# Designing a minibinder against a Clostridium two-component transcriptional regulator

Target sequence: MVVERVDESIIEDEVWKYKNIKIDFSTYTFWVDDIGDELTHLNIELLKLFLSSKGKVLTREIIKERIWGEERLINDRNVDFQVWLLRKKLGLTKSELISIRSVGYKLNLRVQ

Starting minibinder, 86 residues: QSIISEEILYQVFLAYSELADKMSPRTAFKKLVELGMEKAEEYGVFEEYSEEEVRQELKETIFDIMEDINESLYGDFEDFDELYNQ

Predicted complex (target, then binder):
Amino acid sequence: MVVERVDESIIEDEVWKYKNIKIDFSTYTFWVDDIGDELTHLNIELLKLFLSSKGKVLTREIIKERIWGEERLINDRNVDFQVWLLRKKLGLTKSELISIRSVGYKLNLRVQ
Amino acid sequence: QSIISEEILYQVFLAYSELADKMSPRTAFKKLVELGMEKAEEYGVFEEYSEEEVRQELKETIFDIMEDINESLYGDFEDFDELYNQ
Repeated sequence: MVVERVDESIIEDEVWKYKNIKIDFSTYTFWVDDIGDELTHLNIELLKLFLSSKGKVLTREIIKERIWGEERLINDRNVDFQVWLLRKKLGLTKSELISIRSVGYKLNLRVQ
Repeated sequence: QSIISEEILYQVFLAYSELADKMSPRTAFKKLVELGMEKAEEYGVFEEYSEEEVRQELKETIFDIMEDINESLYGDFEDFDELYNQ
């Protein structure tokens, strides 16, 4: 933030906002109700995957492939844990980051 | 700010990935809480927080995660509510 005061031309297109959530993808930082913390690379890639999927259901297999590559030691529970963690960190509800039973997940952001 | 670091949670849920198919949710939950307490001691968490505070946070967090995972895989899981209250 302070560094950006040198030149206001610093890009804001790496910033995502939704309700009380703000994320700066370039600094791996998020704020919920102005309370800030950091996101891991894994958190960021998972959220970007959902955002780019535009509400389509992502199977656990697709999520595993996209996030960890073809690592065969990653099980479905790793996907589920990462989704839980993302919901918890960002305060997303189960009606926003939606579980499709035994299949995978989809992101459905509500306009307010 | 969470009492239990993301690193501790990750290690607990690596264990859950291996335990979930081998025992009841009740038994897994208890083992995971105790593993979390062991990791909390290892990471020096008790230098800032009491055992009671840490155990309560672990129980709440582990229960929440296990409930989510079971719901995502199998649908509603009524037995989980009993687990937390016992």

The target site centers on a helix carrying Arg77, Asp80, Phe81 and Trp84, bordered by the basic Arg60, Arg87, Lys88 and Lys94. The binder meets it with helices 1 and 3. All structures and binding outcomes here come from computation, not measurement.

Each mutant is built on and compared with the reference, the best design so far. Mutated residues belong to the binder, and their contact partners to the target.

## Around the target's Phe81 and Trp84

What happens with Leu9 to Val, Asp64 to Tyr, Asp68 to Trp and Tyr74 to Asp? Leu9 rests on Phe81 and Trp84, both aspartates touch Trp84, Asp68 pairs with Arg87 and Lys94, and Tyr74 grazes Arg77 and Arg101.

Result: The mutant comes out far behind in the prediction, with no reliable pose. Replacing acids with bulky rings beside basic target residues may contribute.

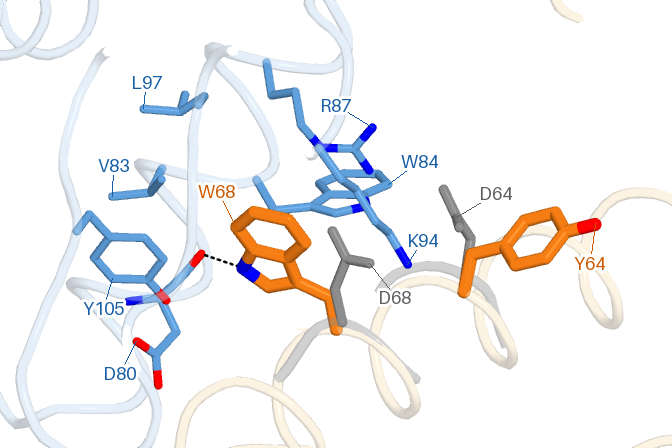
Asp68 to Trp and Asp64 to Tyr near the target's Trp84, Arg87 and Lys94, with old side chains gray, new ones orange and target residues blue. Dashes in these pictures mark polar contacts in a single prediction; the discussion ignores those that don't recur across predictions.

How does Ile65 to Met fare? The isoleucine lies against Phe81 and Trp84.

Result: It is predicted to improve binding greatly and becomes the reference. Methionine keeps both contacts, and the binder's Ile69 now reaches Phe81. A flexible, unbranched hydrophobic chain probably fits these rings better.

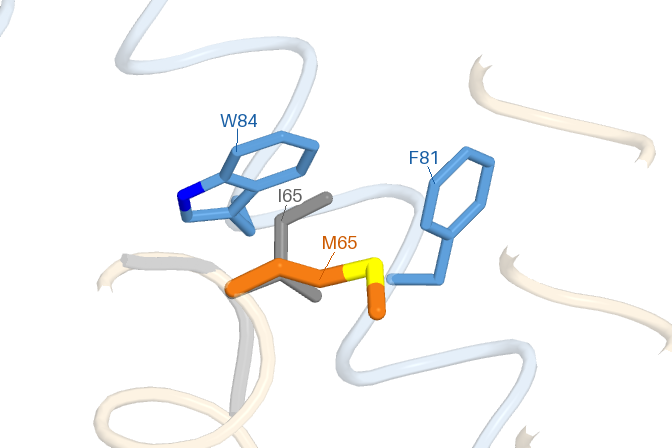
Ile65 to Met beside the target's Phe81 and Trp84.

What about Phe13 to Leu, Ala20 to Asn, Ile69 to Leu and Tyr74 to Trp? Phe13 covers Arg77, Asn78 and Phe81, Ile69 meets Asp80 and Phe81, and the other two brush Arg77.

Result: The set is expected to reduce affinity sharply. The binder shifts, Leu13 keeps only Phe81, Leu69 keeps only Asp80, and positions 20 and 74 lose touch. Thinner packing around Phe81 is a plausible cause.

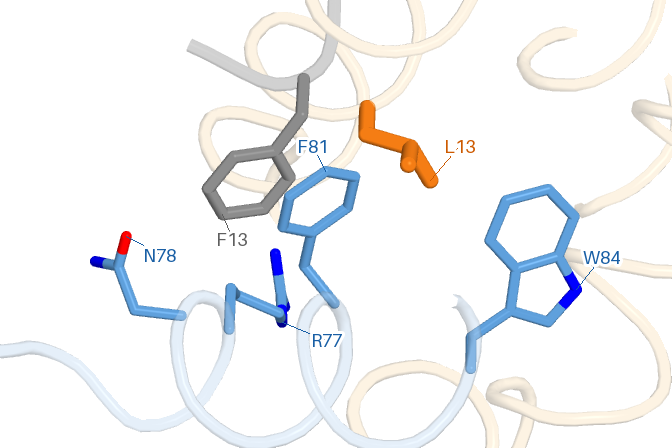
Phe13 to Leu beside the target's Arg77, Asn78, Phe81 and Trp84.

## The end of helix 3

Do Glu71 to Asp and Tyr74 to Gln matter? Glu71 only skims Lys94 and Arg101, and Tyr74 skims Arg77.

Result: The pair is predicted to be neutral. Both new residues just graze Arg101, suggesting that these positions contribute little.

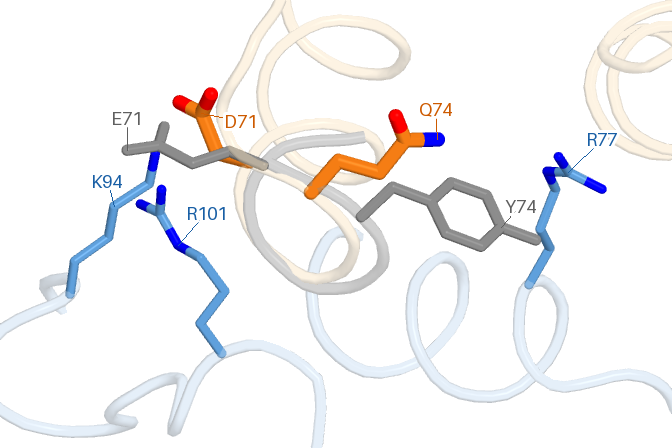
Glu71 to Asp and Tyr74 to Gln near the target's Arg77, Lys94 and Arg101.

What follows from Tyr10 to Glu, Glu71 to Lys, Leu73 to Phe and Tyr74 to Leu? Tyr10 leans on Phe81 and Leu73 on Arg60, while the others are peripheral.

Result: The prediction puts this mutant far behind. Glu10 still meets Phe81, but the other three make no lasting contact, and the shifted binder's Met65 and Ile69 leave Phe81. A charge against that ring may be unfavorable, though no mutation is isolated.

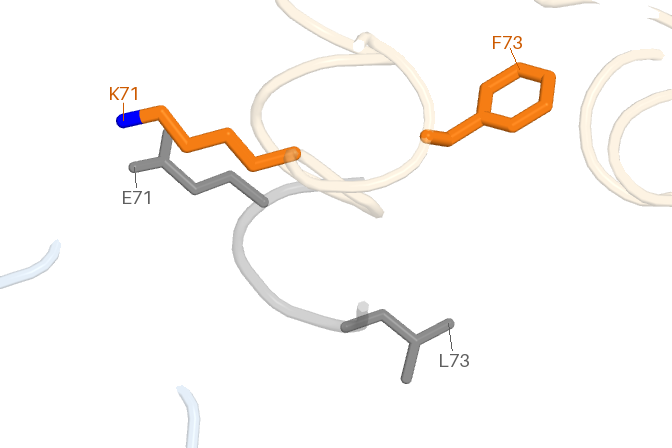
Leu73 to Phe and Glu71 to Lys, with the old binder laid onto the new pose and no target residue near enough to draw.

And Leu73 to Tyr alone? The leucine sits against Arg60.

Result: Predicted binding is essentially unchanged. Tyrosine keeps that packing and hydrogen-bonds to Arg60 and Asp80. Such bonds may only repay the cost of displacing water.

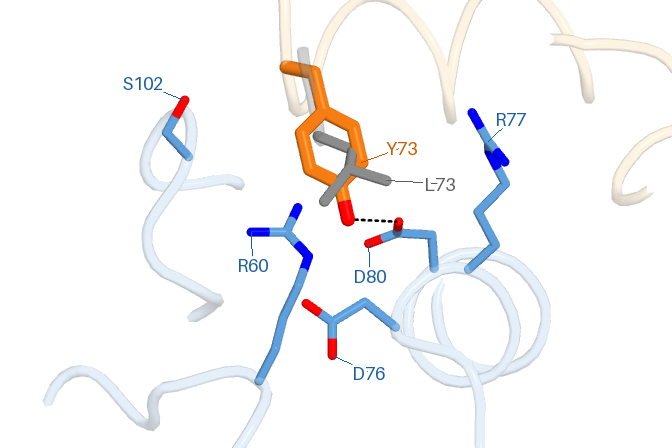
Leu73 to Tyr beside the target's Arg60 and Asp80.

## Helix 1 and the target's Arg77

What do Leu9 to Phe and Asp21 to Thr do? Leu9 contacts Trp84, and Asp21 forms a salt bridge with Arg77.

Result: Together they are predicted to be strongly deleterious. Phe9 stays on Trp84, but the salt bridge goes, and the binder's Ile69 and Leu73 lose Phe81 and Arg60, respectively. The larger ring may disturb the fit.

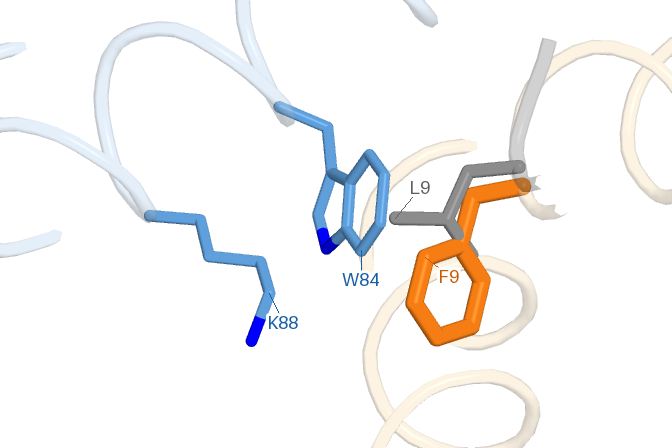
Leu9 to Phe near the target's Trp84 and Lys88.

Does Tyr16 to Phe make a difference? The tyrosine hardly reaches Arg77.

Result: The prediction is about level. Phenylalanine is equally marginal, so the hydroxyl appears dispensable.

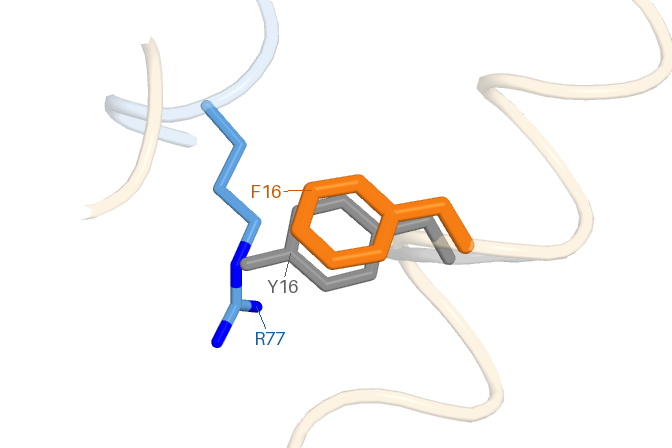
Tyr16 to Phe near the target's Arg77.

How about Ala20 to Lys, Ile69 to Val, Ser72 to Asn and Leu73 to Tyr? Ala20 brushes Arg77, Ile69 meets Asp80 and Phe81, Ser72 hydrogen-bonds to Arg60, Ser99 and Ser102, and Leu73 touches Arg60.

Result: A large drop in affinity is expected. Lys20 lies near the like-charged Arg77, Val69 and Tyr73 lose contact, and Asn72 only grazes Arg101. Repulsion and reduced packing could both contribute.

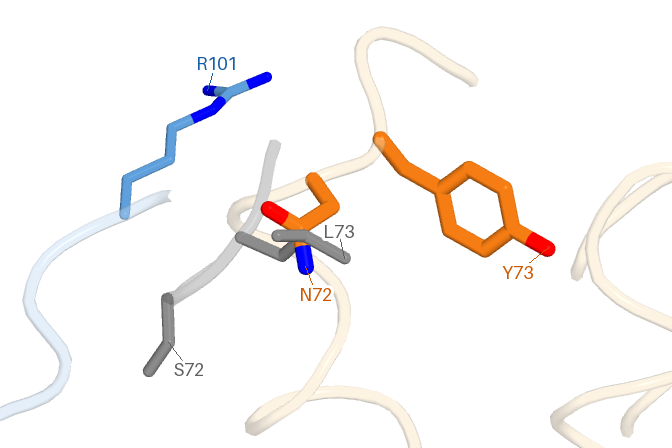
Ser72 to Asn and Leu73 to Tyr near the target's Arg101, with the old binder laid onto the new pose.

What comes of Tyr16 to Trp with Asp21 to Asn? Tyr16 skims Arg77, while Asp21 pairs with its charge.

Result: The combination is predicted to be neutral. Trp16 settles against Arg77 and Asn21 lets go. Either the new packing compensates or the salt bridge matters little.

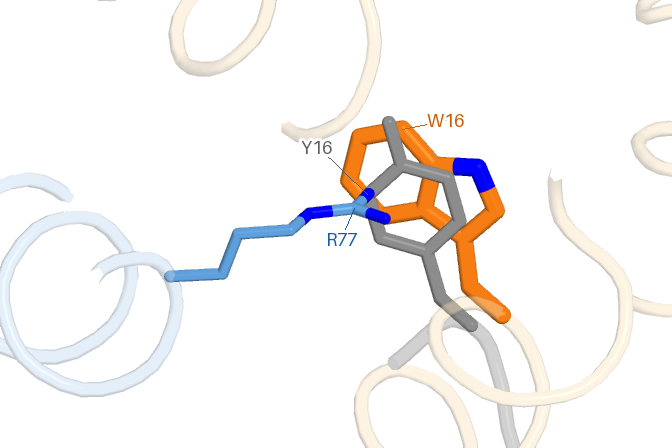
Tyr16 to Trp beside the target's Arg77.

## The aromatic patch and its rim

What is the effect of Asp64 to Lys? The aspartate hydrogen-bonds to Trp84.

Result: This one mutation is predicted to impair binding severely. Lysine cannot accept that hydrogen bond, and the binder's Asp68 loses its salt bridge with Arg87. Positive charge probably suits this basic region poorly.

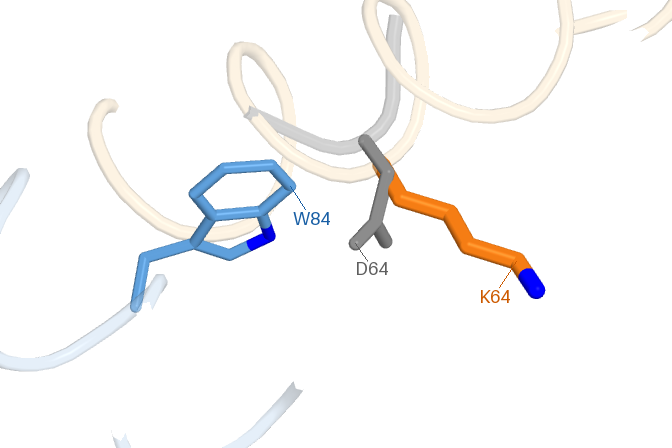
Asp64 to Lys beside the target's Trp84.

What if Leu9 to Pro, Asp21 to Asn, Asp64 to Ser and Glu71 to Asn are combined? Leu9 and Asp64 contact Trp84, Asp21 pairs with Arg77, and Glu71 skims Lys94 and Arg101.

Result: The mutant falls far behind in the prediction. Pro9 and Ser64 keep their Trp84 contacts, but the Arg77 salt bridge disappears and the binder's Ile69 leaves Phe81. Proline may strain helix 1, and removing acids may weaken attraction to the site.

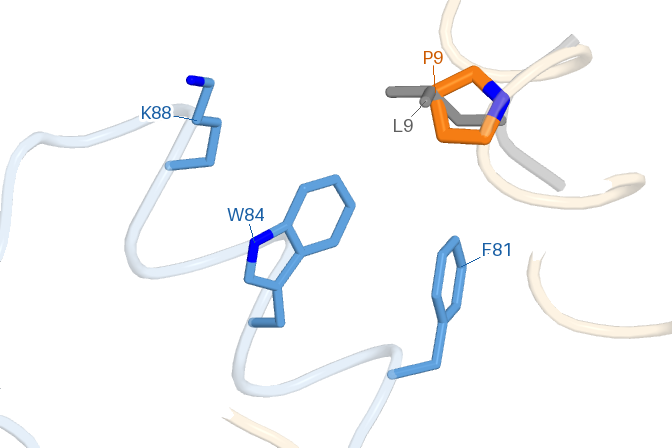
Leu9 to Pro near the target's Phe81, Trp84 and Lys88.

How do Ala20 to Met and Met65 to Arg fare? Ala20 scarcely meets Arg77, while Met65 nestles against Phe81 and Trp84.

Result: They are predicted to be highly deleterious, and no dependable pose emerges. Burying arginine's charge in the hydrophobic center is the likelier problem, though it is not tested alone.

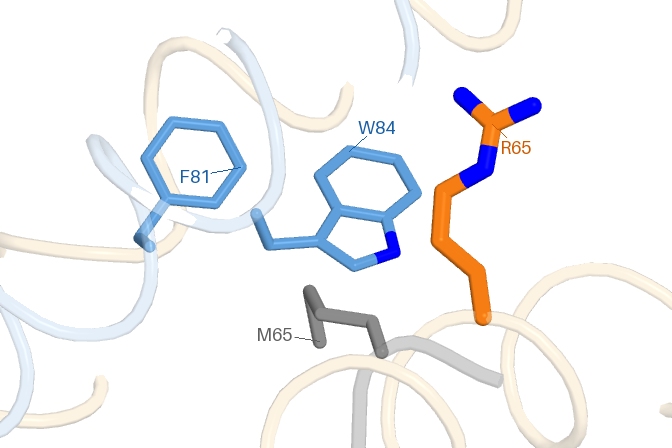
Met65 to Arg beside the target's Phe81 and Trp84.

What about Phe13 to Leu with Ser17 to Gly? Phe13 spans Arg77, Asn78 and Phe81, and Ser17 grazes Asn75 and Arg77.

Result: Predicted binding is greatly impaired. Leu13 loses Asn78, and the binder's Ile69 and Leu73 lose Phe81 and Arg60, respectively. Both mutants carrying Leu13 fall behind, suggesting that the ring matters, although glycine may also loosen the helix.

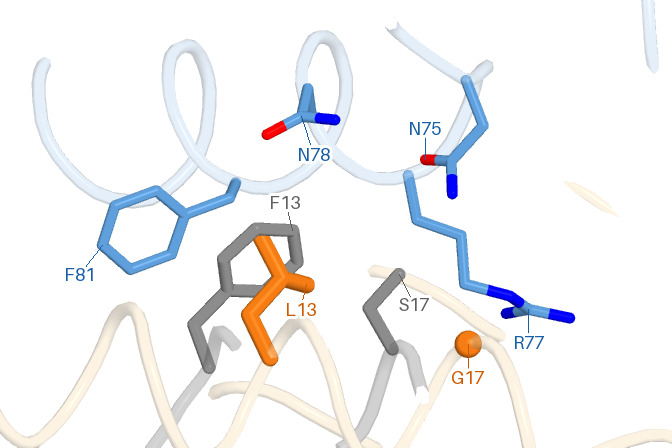
Phe13 to Leu and Ser17 to Gly near the target's Asn75, Arg77, Asn78 and Phe81.

## Around the target's Arg60, Arg77 and Asp80

What does Leu73 to Asp change? The leucine rests on Arg60.

Result: Expected affinity stays about the same. Aspartate forms a salt bridge with Arg60 but sits near the like-charged Asp80, so the effects may cancel.

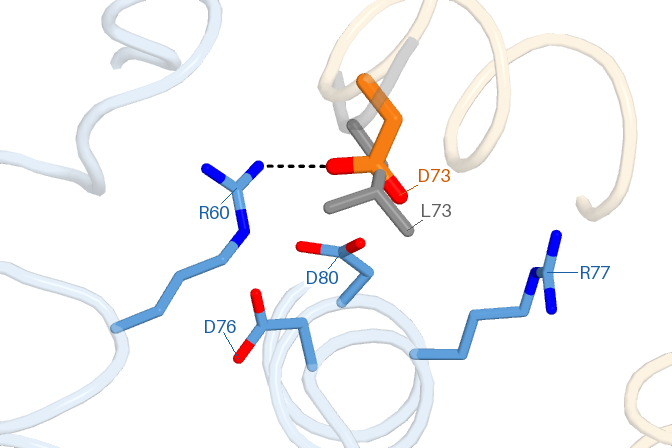
Leu73 to Asp near the target's Arg60 and Asp80.

What happens with Ser17 to Tyr, Thr61 to Asp, Ser72 to Asn and Leu73 to Tyr? Ser17 grazes Asn75 and Arg77, Thr61 touches Trp84, Ser72 bonds to Arg60, Ser99 and Ser102, and Leu73 meets Arg60.

Result: The mutant comes out ahead in the prediction and becomes the reference. Tyr17 lies on Arg77 and hydrogen-bonds to Asp80, while Asp61 adds a salt bridge with Lys88. Asn72 bonds to Arg60, Ser99 and Tyr105, and Tyr73 to Arg60 and Asp80. The binder's Asp21 releases Arg77. Since Asn72 and Tyr73 also appear in a mutant that falls far behind, their value probably depends on context.

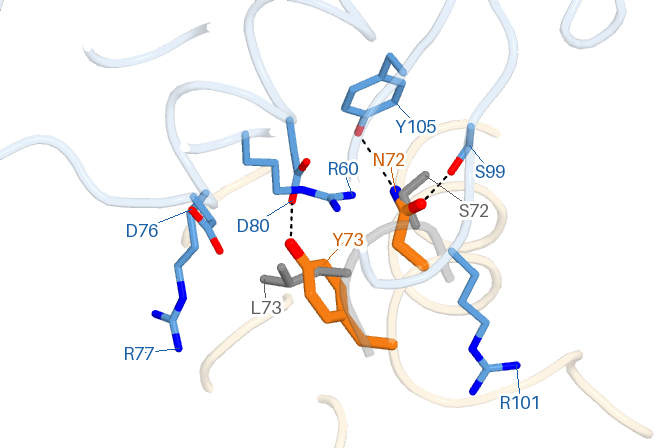
Ser72 to Asn and Leu73 to Tyr among the target's Arg60, Asp80, Ser99 and Tyr105.

What do Leu14 to Met and Glu18 to Asp bring? In this reference, Leu14 lies against Arg77 and Glu18 forms a salt bridge with it.

Result: The pair is expected to enhance affinity and is carried forward. Met14 reaches Asn78 as well as Arg77, and Asp18 keeps the bridge. A closer fit may explain the gain, but neither mutation is tested separately.

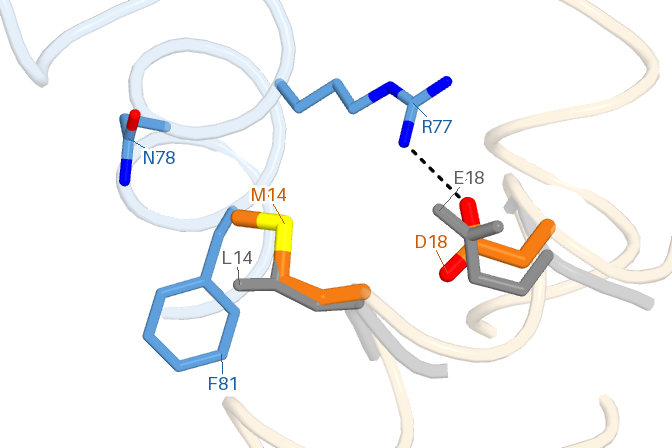
Leu14 to Met and Glu18 to Asp near the target's Arg77, Asn78 and Phe81.

## What the target wants

That last mutant is the best design, far ahead of the start in the prediction and with a confidently modelled interface.

Final sequence: QSIISEEILYQVFMAYYDLADKMSPRTAFKKLVELGMEKAEEYGVFEEYSEEEVRQELKEDIFDMMEDINENYYGDFEDFDELYNQ

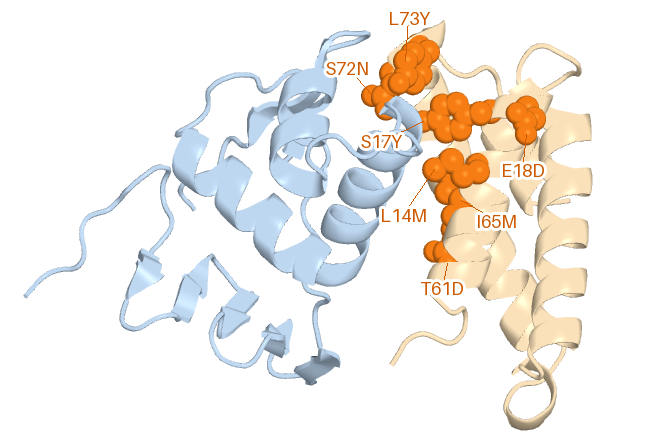
The final complex, with the target pale blue, the binder pale orange and side chains that differ from the start as orange spheres.

The predictions favor a hydrophobic center over the target's Phe81 and Trp84, supplied by the binder's Leu9, Tyr10, Phe13 and Met65. Methionine at 65 is the only gain traced to a single mutation.

Around that center they favor acids facing the target's basic residues: Asp18 with Arg77, Glu57 and Asp61 with Lys88, Asp64 and Glu67 with Lys94, and Asp68 with Arg87. Asp64 also accepts a hydrogen bond from Trp84. The binder's Met14 and Tyr17 cover Arg77, while Tyr17, Asn72 and Tyr73 supply hydrogen bonds along the polar edge formed by the target's Arg60, Asp80, Ser99 and Tyr105.

Binder positions 16, 71, 73 and 74 tolerate some substitution. The predictions argue against lysine at 64 and, less certainly because the mutations come in groups, against positive charge at 20 or 65, smaller side chains at 13 or 69, and replacing Leu9.